# An antibody Fv against a Brevundimonas DUF1493 protein, mutation by mutation

A loop methionine stood out in a largely helical, acidic site on the target, a DUF1493 family protein from Brevundimonas. In the starting antibody Fv, VH covered that loop and a nearby acidic stretch, while VL lay along the target's first helix. All structures and binding changes described here were computed, and none was measured at the bench.

Target sequence: MTQSEQAREIILEHVVGVLRGVTMSEGEAVTEATELYYDLGLSGEDLADAIDEIRAPYGTDFSGMDLRRYAPGEGYDPGFNILRDFREWRGKRTYRSLTVASLIEAIQAGSWSDR

Starting Fv: VH: DVQLQESGPSLVKPSQTLSLTCSVTGDSRKVKYLSWIRKFPGNRLEYMGYVNRKGDALYNPSLKSRISITRDTSKNQYYLDLNSVTTEDTATYYCANRSLSYWGQGTLVTVSA VL: DIVLTQSPATLSVTPGNSVSLSCRASQSVRFSLHWYQQKSHESPRLLIKYTTIRESGIPSRFSGSGSGTDFTLSINSVETEDFGMYFCQQSRDFPFTFGGGTKLEIK

This is the structural model for those sequences.
Amino acid sequence: MTQSEQAREIILEHVVGVLRGVTMSEGEAVTEATELYYDLGLSGEDLADAIDEIRAPYGTDFSGMDLRRYAPGEGYDPGFNILRDFREWRGKRTYRSLTVASLIEAIQAGSWSDR
Amino acid sequence: DVQLQESGPSLVKPSQTLSLTCSVTGDSRKVKYLSWIRKFPGNRLEYMGYVNRKGDALYNPSLKSRISITRDTSKNQYYLDLNSVTTEDTATYYCANRSLSYWGQGTLVTVSA
Amino acid sequence: DIVLTQSPATLSVTPGNSVSLSCRASQSVRFSLHWYQQKSHESPRLLIKYTTIRESGIPSRFSGSGSGTDFTLSINSVETEDFGMYFCQQSRDFPFTFGGGTKLEIK
Repeated sequence: MTQSEQAREIILEHVVGVLRGVTMSEGEAVTEATELYYDLGLSGEDLADAIDEIRAPYGTDFSGMDLRRYAPGEGYDPGFNILRDFREWRGKRTYRSLTVASLIEAIQAGSWSDR
Repeated sequence: DVQLQESGPSLVKPSQTLSLTCSVTGDSRKVKYLSWIRKFPGNRLEYMGYVNRKGDALYNPSLKSRISITRDTSKNQYYLDLNSVTTEDTATYYCANRSLSYWGQGTLVTVSA
Repeated sequence: DIVLTQSPATLSVTPGNSVSLSCRASQSVRFSLHWYQQKSHESPRLLIKYTTIRESGIPSRFSGSGSGTDFTLSINSVETEDFGMYFCQQSRDFPFTFGGGTKLEIK
């Protein structure tokens, strides 16, 4: 394993550890392809807390990240939820994909860039 | 900055419930998940379990039927209850955040008749 | 449970010399291995997380290495403040477990 591959694997272990703790799923398989919202159900404050814990040891700048692009926010919105559920039933995604891999890449780059 | 402080009795009789409180002061937003760890005589450490911000807890299976970890969101306090203690539960008890980067001072609890 | 075996149990060193402390896991923990220092009458202090990442405020003379089942904490040029207990801890599998510790003492 190269030094670059080892560095990425260490970041992966940290990200996985945070996500398992937030979701209470300490035995769950979490990989680089895992999506924070669509696979783990992270939204609202749980998502914000996870991002903060993930970035903190590295000082990664996530100030440019709009969390509402990736998951529903906190609060009640029955009209919006109904539309989201209908679209998801038809196979259309409301929110952009947020993967473990993209978090690792942001850490390695020093900041988050919306794509 | 955040500070963690354990409190509770230092002496508990066998068969009783050991009850401890962890108080979080300072920037309590940095401690949203709270772990309990104990250190036995002879320097053996045991991770007991943790509770998340929603109040869900995960326990070491060795303690599962005896342990309860809870929280009071209005007081920034976390609680450990360990039922049916024996002298083998004598240890220094610590609270810490989930990543174990912030620790309380520890409190020695002796279980003795 | 994953058993972590630390060696040696006691390590005597003259200040200024360098030492290495070993931690071995009964099964792979990948990189989810962390190191703590505990001095007399103090709570544990996180030194190294995820094998190699130094916690903020930890002097650069502390470093970690390894992967899978075999891990090392290195202290380059030991200072008198470094004497005490050192524990490894894994967070790969629940319940999280600690090693039995290595006592670092003055020779």

Numbering is sequential along each chain rather than by an antibody scheme. Binder residues carry the label VH or VL, and unlabelled residues belong to the target. Each variant was made from, and compared with, the incumbent, meaning the best design so far.

## 1. VL p.Arg30Gly and p.Thr52Ile

VL Arg30 in CDR-L1 formed salt bridges with Glu9 and Glu13, and VL Thr52 in CDR-L2 rested against Ile10. Predicted affinity rose, and both mutations were kept.

The glycine only grazed Glu13, but that glutamate gained backbone hydrogen bonds with VL Phe31 and VL Ser32 and a salt bridge with VL Arg92. Glycine may have let the loop settle around Glu13, or isoleucine may have better suited the hydrophobic Ile10, which it still touched.

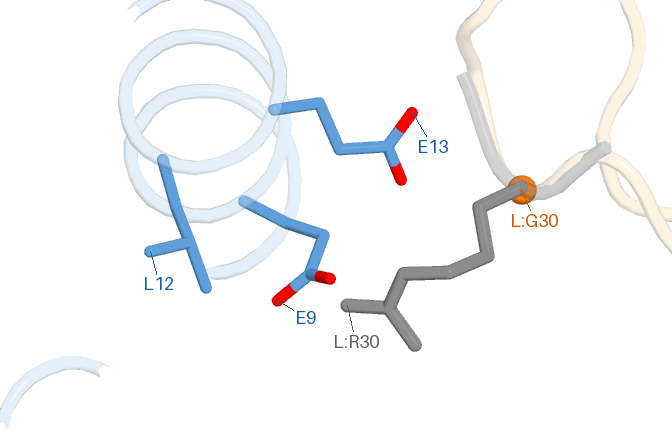
VL p.Arg30Gly, with the old side chain gray, the new residue orange, and target Glu9, Leu12 and Glu13 blue. Only one of the repeated predictions is pictured each time, with dashes for its possible hydrogen bonds; the text follows the consensus of the predictions, so the two can differ.

## 2. VH p.Tyr33Leu

VH Tyr33 in CDR-H1 lay against Gly21. The variant was predicted to bind better and became the incumbent.

Leucine kept that contact, and VH Arg98 regained a salt bridge to Glu26 lost in variant 1. Glycine leaves the helix backbone exposed, and a compact hydrophobic side chain probably fitted there more easily than a ring.

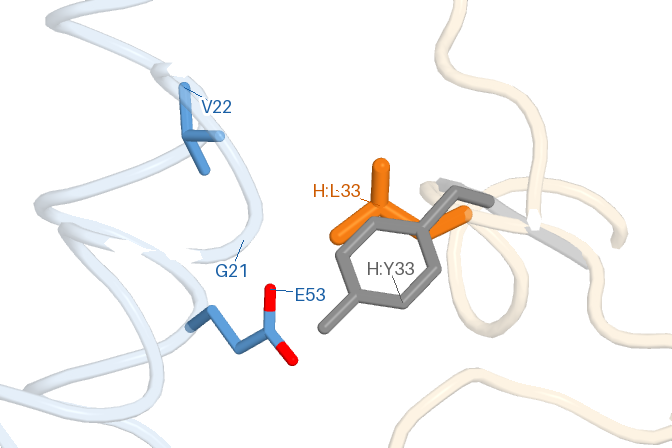
VH p.Tyr33Leu beside target Gly21, Val22 and Glu53.

## 3. VL p.Tyr50Glu

VL Tyr50 in CDR-L2 covered Ile10, Glu13 and His14. Glutamate made a poorer predicted binder, so tyrosine stayed.

The new side chain still reached Ile10 but lost His14 and brought a negative charge close to Glu13. Repulsion and reduced packing probably both contributed.

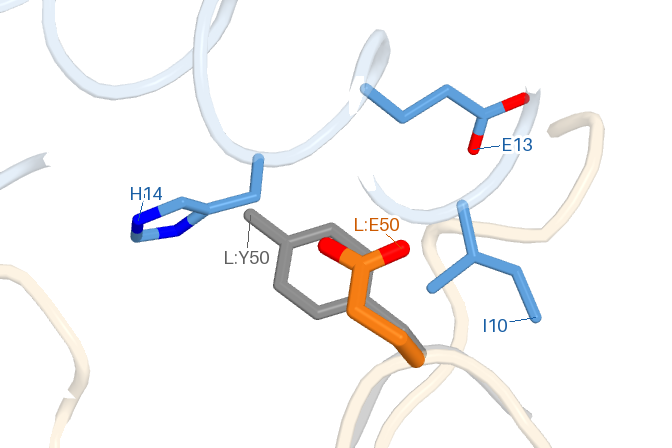
VL p.Tyr50Glu with target Ile10, Glu13 and His14.

## 4. VH p.Asn52Gly

VH Asn52 in CDR-H2 leaned on Met24, the loop methionine. Predicted affinity was essentially unchanged, and the incumbent stood.

Glycine hardly reached Met24, suggesting that the asparagine's contact contributed little.

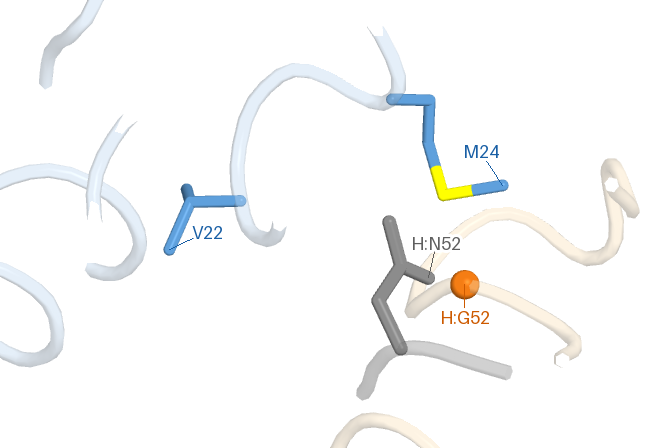
VH p.Asn52Gly near target Val22 and Met24.

## 5. VH p.Tyr50Phe and p.Lys54Arg; VL p.Phe31Val and p.Ser32Asp

In CDR-H2, VH Tyr50 touched Gly21 and Met24 and hydrogen-bonded to Glu26, while VH Lys54 paired with Asp46. In CDR-L1, VL Phe31 spanned Met1, Gln6, Glu9, Ile10 and Glu13, and VL Ser32 hydrogen-bonded to Glu13. Predicted affinity fell sharply, and the variant was discarded.

The complex could not be modelled reliably, so contacts offered no explanation. On chemical grounds, an aspartate beside Glu13 and the missing tyrosine hydroxyl were plausible liabilities.

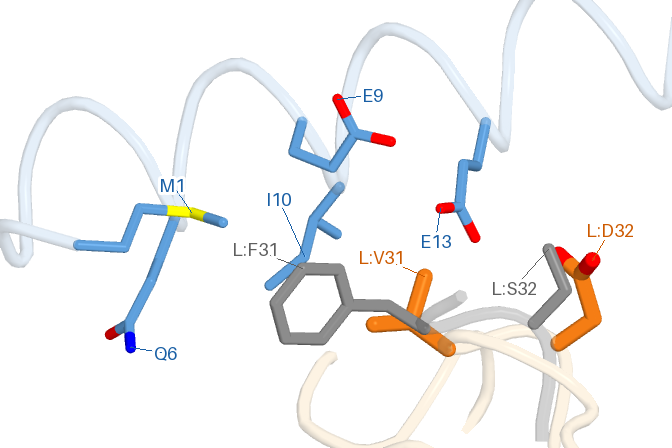
VL p.Phe31Val and p.Ser32Asp with target Met1, Gln6, Glu9, Ile10 and Glu13.

## 6. VH p.Leu33Asn

VH Leu33 sat against Gly21. This variant was predicted to bind worse, and leucine remained.

Asparagine hydrogen-bonded to the Gly21 backbone, but the salt bridge between VH Lys54 and Asp46 disappeared. A polar group must shed water to enter an interface, and the new bond may not have repaid that cost.

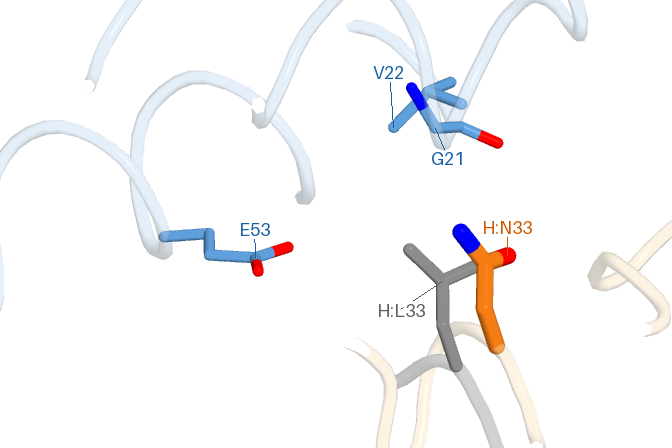
VH p.Leu33Asn beside target Gly21, Val22 and Glu53.

## 7. VH p.Tyr50Asp; VL p.Ser32Gly

Both original side chains hydrogen-bonded to glutamates, VH Tyr50 to Glu26 and VL Ser32 to Glu13. The result was a much poorer predicted binder and was set aside.

Those bonds vanished, leaving aspartate just brushing Met24 and glycine just brushing Glu13. Weakening the hold on both loop and helix probably explained the drop, though each mutation's share was unknown.

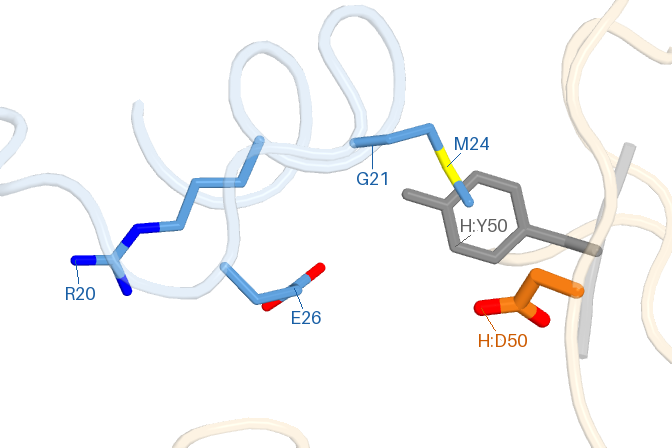
VH p.Tyr50Asp with target Arg20, Gly21, Met24 and Glu26.

## 8. VL p.Ile52Trp

VL Ile52 made a hydrophobic contact with Ile10. With tryptophan, predicted affinity fell steeply, so isoleucine was retained.

The indole still touched Ile10, while VH Arg98 lost Gly21 and Glu26. The extra bulk may have shifted the Fv, but the contacts did not fully explain so large a loss.

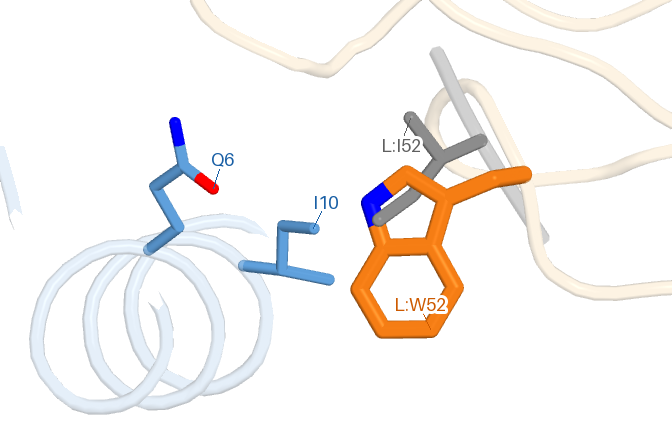
VL p.Ile52Trp next to target Gln6 and Ile10.

## 9. VL p.Phe31Leu and p.Tyr50Phe

VL Phe31 and VL Tyr50 shared Ile10 and Glu13, with the tyrosine also reaching His14. The variant was predicted to bind about as well as the incumbent and was not adopted.

Leucine gave up Met1 and Gln6 but kept Glu9, Ile10 and the backbone hydrogen bond with Glu13. Phenylalanine preserved the tyrosine's packing. Apparently neither the ring of VL Phe31 nor the hydroxyl of VL Tyr50 was essential.

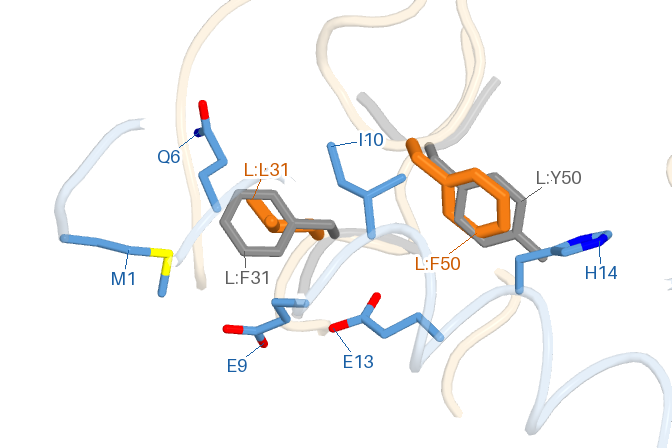
VL p.Phe31Leu and p.Tyr50Phe with target Met1, Gln6, Glu9, Ile10, Glu13 and His14.

## 10. VH p.Arg98Leu

VH Arg98 in CDR-H3 hydrogen-bonded to the Gly17 backbone, touched Gly21 and formed a salt bridge with Glu26. Predicted affinity held roughly steady, leaving the incumbent in place.

Leucine lost both polar interactions, while VH Lys32 gained Glu53 and VH Leu33 gained Val22. Either these compensated, or the arginine was worth less than its contacts implied.

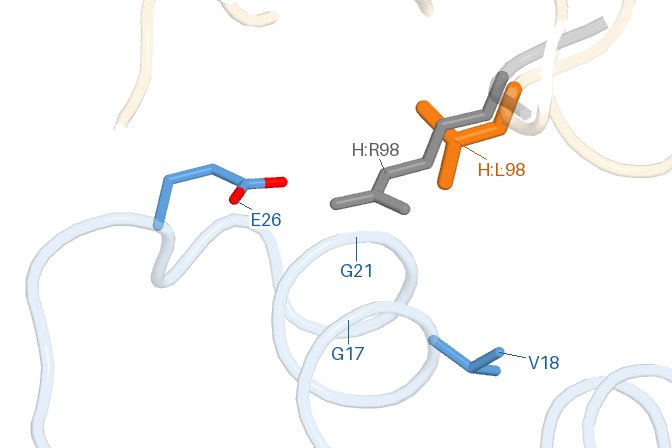
VH p.Arg98Leu near target Gly17, Val18, Gly21 and Glu26.

## 11. VL p.Phe31Ala and p.Tyr50Val

The rings of VL Phe31 and VL Tyr50 covered the helix around Ile10. Their replacement gave a poorer predicted binder, which was dropped.

Alanine touched only Glu13, without the backbone hydrogen bond, and valine kept only Ile10 and His14. Set against variant 9, this suggested that the helix needed a larger side chain at one or both positions.

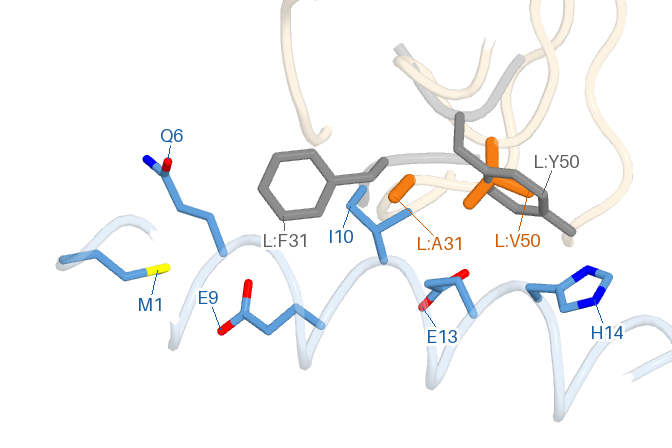
VL p.Phe31Ala and p.Tyr50Val with target Met1, Gln6, Glu9, Ile10, Glu13 and His14.

## 12. VH p.Val31Ile, p.Asp56Asn, p.Leu58Ile and p.Ser101Glu

In CDR-H2, VH Asp56 touched Met24 and VH Leu58 touched Glu26. VH Val31 (CDR-H1) and VH Ser101 (CDR-H3) had no consistent target partner. Predicted affinity rose, and all four mutations entered the incumbent.

VH Ile58 reached both Met24 and Glu26, VH Asn56 only skimmed Met24, and the other two still lacked partners. Better packing on the loop or removal of a nearby negative charge may have helped, but no single mutation could be credited.

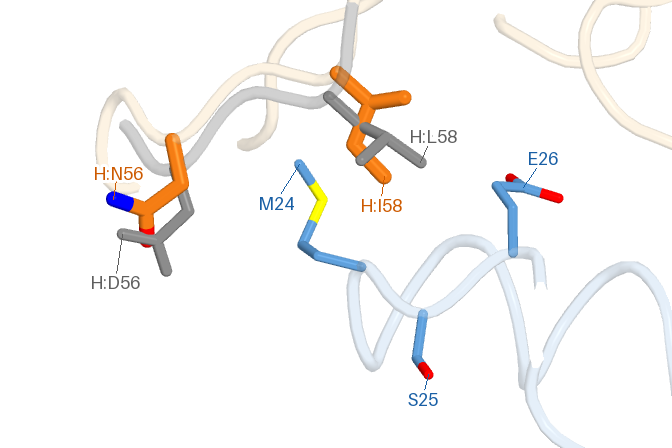
VH p.Leu58Ile and p.Asp56Asn beside target Met24, Ser25 and Glu26.

## 13. VH p.Lys32Phe, p.Tyr50Val and p.Asn52His; VL p.Phe96Ile

VH Lys32 in CDR-H1 touched Asp49 and paired with Asp52. VH Tyr50 and VH Asn52 shared Met24, and VL Phe96 in CDR-L3 grazed Glu26. The combination was predicted to bind worse and was rejected.

VH Phe32 met Val22, Asp49 and Glu53, VH His52 added a hydrogen bond to Asp46, and VL Ile96 had no lasting contact. The gains probably failed to offset losing the Asp52 salt bridge and nearly all of the tyrosine's contacts.

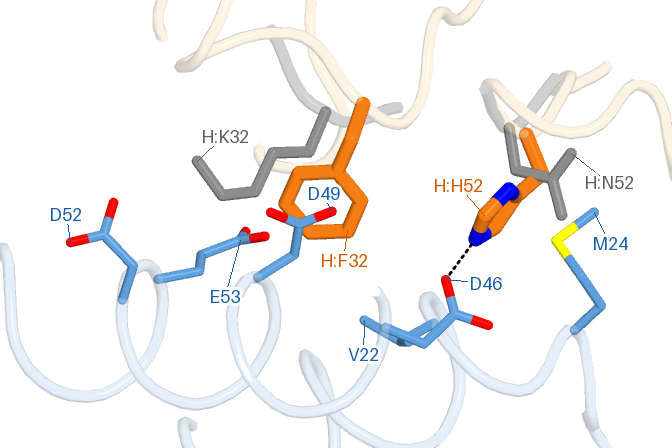
VH p.Lys32Phe and p.Asn52His with target Val22, Met24, Asp46, Asp49, Asp52 and Glu53.

## 14. VH p.Ser28Thr and p.Arg98Tyr; VL p.Arg54Leu and p.Arg92Lys

VH Arg98 engaged Gly17, Gly21 and Glu26. VL Arg92 in CDR-L3 paired with Glu13 and made a backbone hydrogen bond with Arg20. VH Ser28 (CDR-H1) and VL Arg54 (CDR-L2) made no stable target contact. Predicted affinity scarcely moved, and nothing was carried forward.

Tyrosine hydrogen-bonded to Glu26 and the backbones of Gly17 and Gly21, while lysine kept only the Arg20 bond. Both salt bridges therefore seemed replaceable.

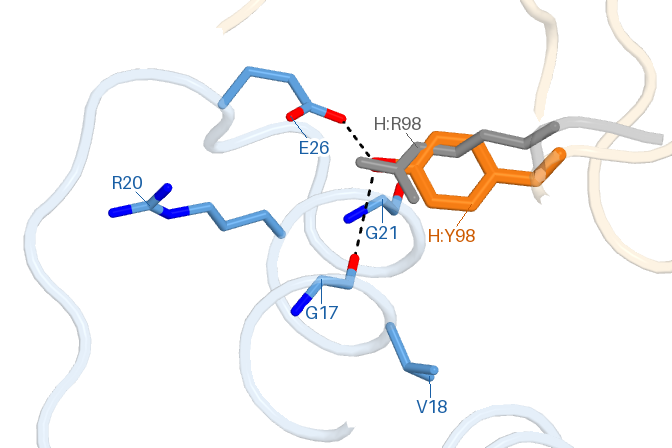
VH p.Arg98Tyr near target Gly17, Val18, Arg20, Gly21 and Glu26.

## 15. VH p.Asn52Trp; VL p.Phe31Val

VH Asn52 touched Met24, and VL Phe31 stretched from Met1 to Glu13. Predicted affinity fell, so the incumbent remained.

Tryptophan added contact with Asp46, but valine lost Met1 and Gln6, and the CDR-L1 backbone hydrogen bonds with Glu13 disappeared. Unlike leucine, valine branches next to the backbone and may have disturbed the loop, although the tryptophan could also have been responsible.

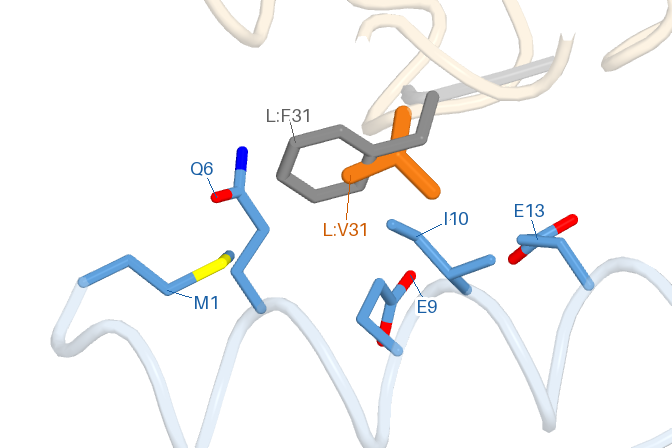
VL p.Phe31Val with target Met1, Gln6, Glu9, Ile10 and Glu13.

## 16. VH p.Tyr50Phe and p.Ala57Gly; VL p.Phe31Thr and p.Ser32Gly

VH Tyr50 hydrogen-bonded to Glu26, VH Ala57 in CDR-H2 lay at the edge of Met24, and VL Phe31 and VL Ser32 held Glu13. The variant was predicted to bind far worse and was abandoned.

No trustworthy binding arrangement emerged. As in variants 5 and 7, hydrogen-bond partners of Glu13 and Glu26 had been replaced together, suggesting a shared cause.

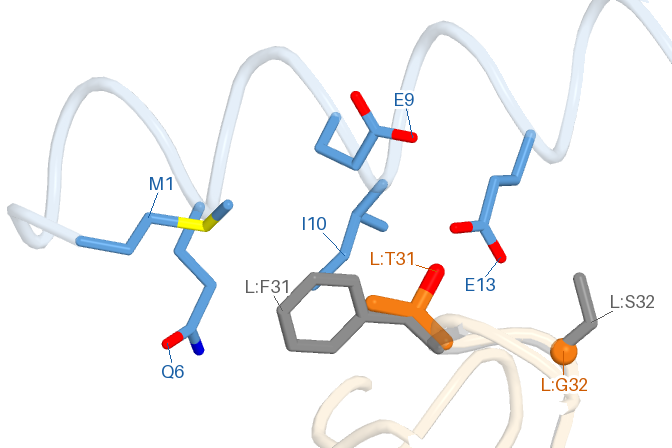
VL p.Phe31Thr and p.Ser32Gly, laid onto the incumbent's pose, with target Met1, Gln6, Glu9, Ile10 and Glu13.

## 17. VH p.Tyr50Glu, p.Arg53Ser and p.Asn56Leu; VL p.Tyr50Trp

In CDR-H2, VH Tyr50 held Glu26, VH Arg53 formed salt bridges with Glu45 and Asp49, and VH Asn56 skimmed Met24. VL Tyr50 covered Ile10, Glu13 and His14. This was a far poorer predicted binder, and the incumbent stayed.

Tryptophan preserved the helix contacts, and both leucine and glutamate touched Met24. However, the Glu26 hydrogen bond and the arginine's salt bridges were gone. Making CDR-H2 more negative against an acidic surface was a likely cause.

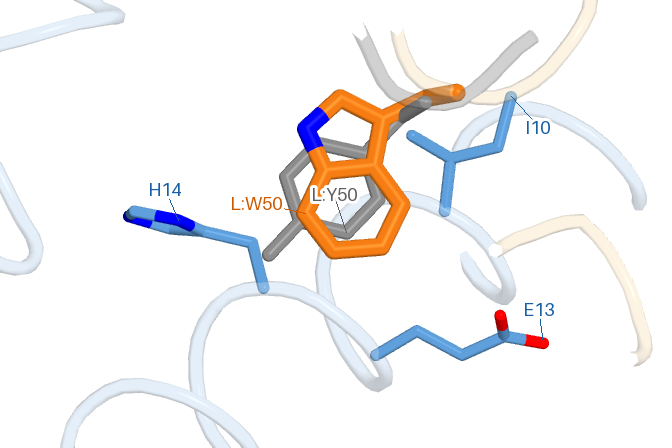
VL p.Tyr50Trp beside target Ile10, Glu13 and His14.

## 18. VH p.Asn56Asp; VL p.Arg92Lys

VH Asn56 hardly reached Met24, and VL Arg92 engaged Glu13 and Arg20. Predicted affinity was about the same, so neither mutation was kept.

Aspartate restored contact with Met24, and lysine again lost the Glu13 salt bridge. The neutral reversion suggested that VH p.Asp56Asn had not driven the gain in variant 12.

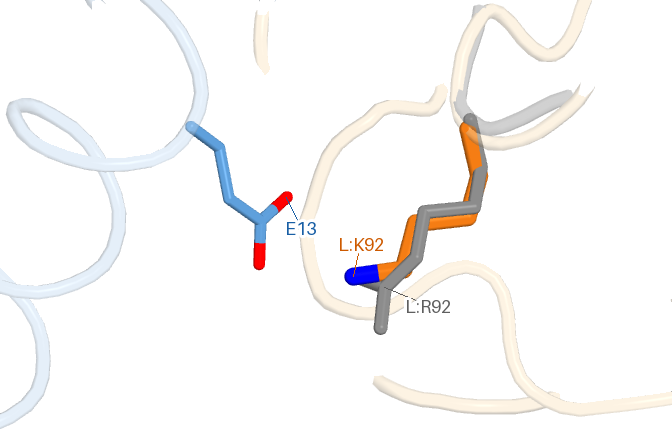
VL p.Arg92Lys with target Glu13.

## The resulting design and the target's preferences

Variant 12 was the best design, with a confidently modelled interface and far higher predicted affinity than the start. It carried VL p.Arg30Gly and p.Thr52Ile, plus VH p.Val31Ile, p.Tyr33Leu, p.Asp56Asn, p.Leu58Ile and p.Ser101Glu.

Final Fv: VH: DVQLQESGPSLVKPSQTLSLTCSVTGDSRKIKLLSWIRKFPGNRLEYMGYVNRKGNAIYNPSLKSRISITRDTSKNQYYLDLNSVTTEDTATYYCANRSLEYWGQGTLVTVSA VL: DIVLTQSPATLSVTPGNSVSLSCRASQSVGFSLHWYQQKSHESPRLLIKYTIIRESGIPSRFSGSGSGTDFTLSINSVETEDFGMYFCQQSRDFPFTFGGGTKLEIK

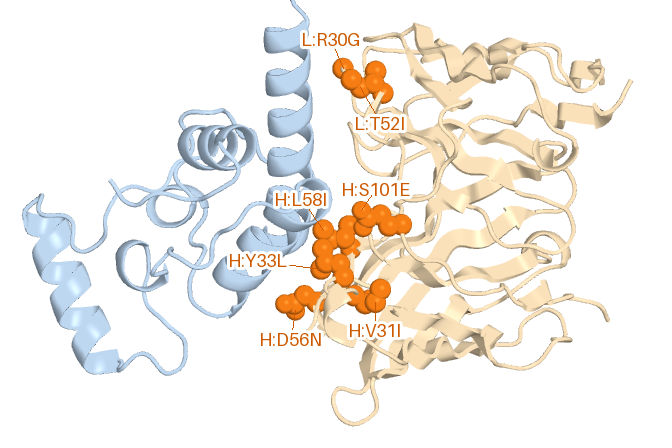
The final complex, with the target pale blue, the binder pale orange, and side chains that differ from the start as orange spheres.

The predictions favored hydrogen-bond donors at two target glutamates: VL Ser32 and the CDR-L1 backbone at Glu13, and VH Tyr50 at Glu26. Every variant replacing VH Tyr50 or VL Ser32 lost predicted affinity, although neither residue was changed alone.

Around these, the predictions favored hydrophobic side chains of suitable size. The helix near Ile10 took phenylalanine or leucine at VL 31, an aromatic ring at VL 50, and isoleucine at VL 52, introduced alongside glycine at VL 30. Leucine at VH 33 suited Gly21, and isoleucine at VH 58 covered Met24 and Glu26. The best design also kept basic VH Lys32, VH Arg53 and VH Lys54 against the acidic stretch from Glu45 to Asp52. VH 52, VH 56, VH 98 and VL 92 tolerated some substitution.

The predictions argued against acidic residues at VH 50, VL 32 or VL 50, small side chains at VL 31, asparagine at VH 33 and tryptophan at VL 52.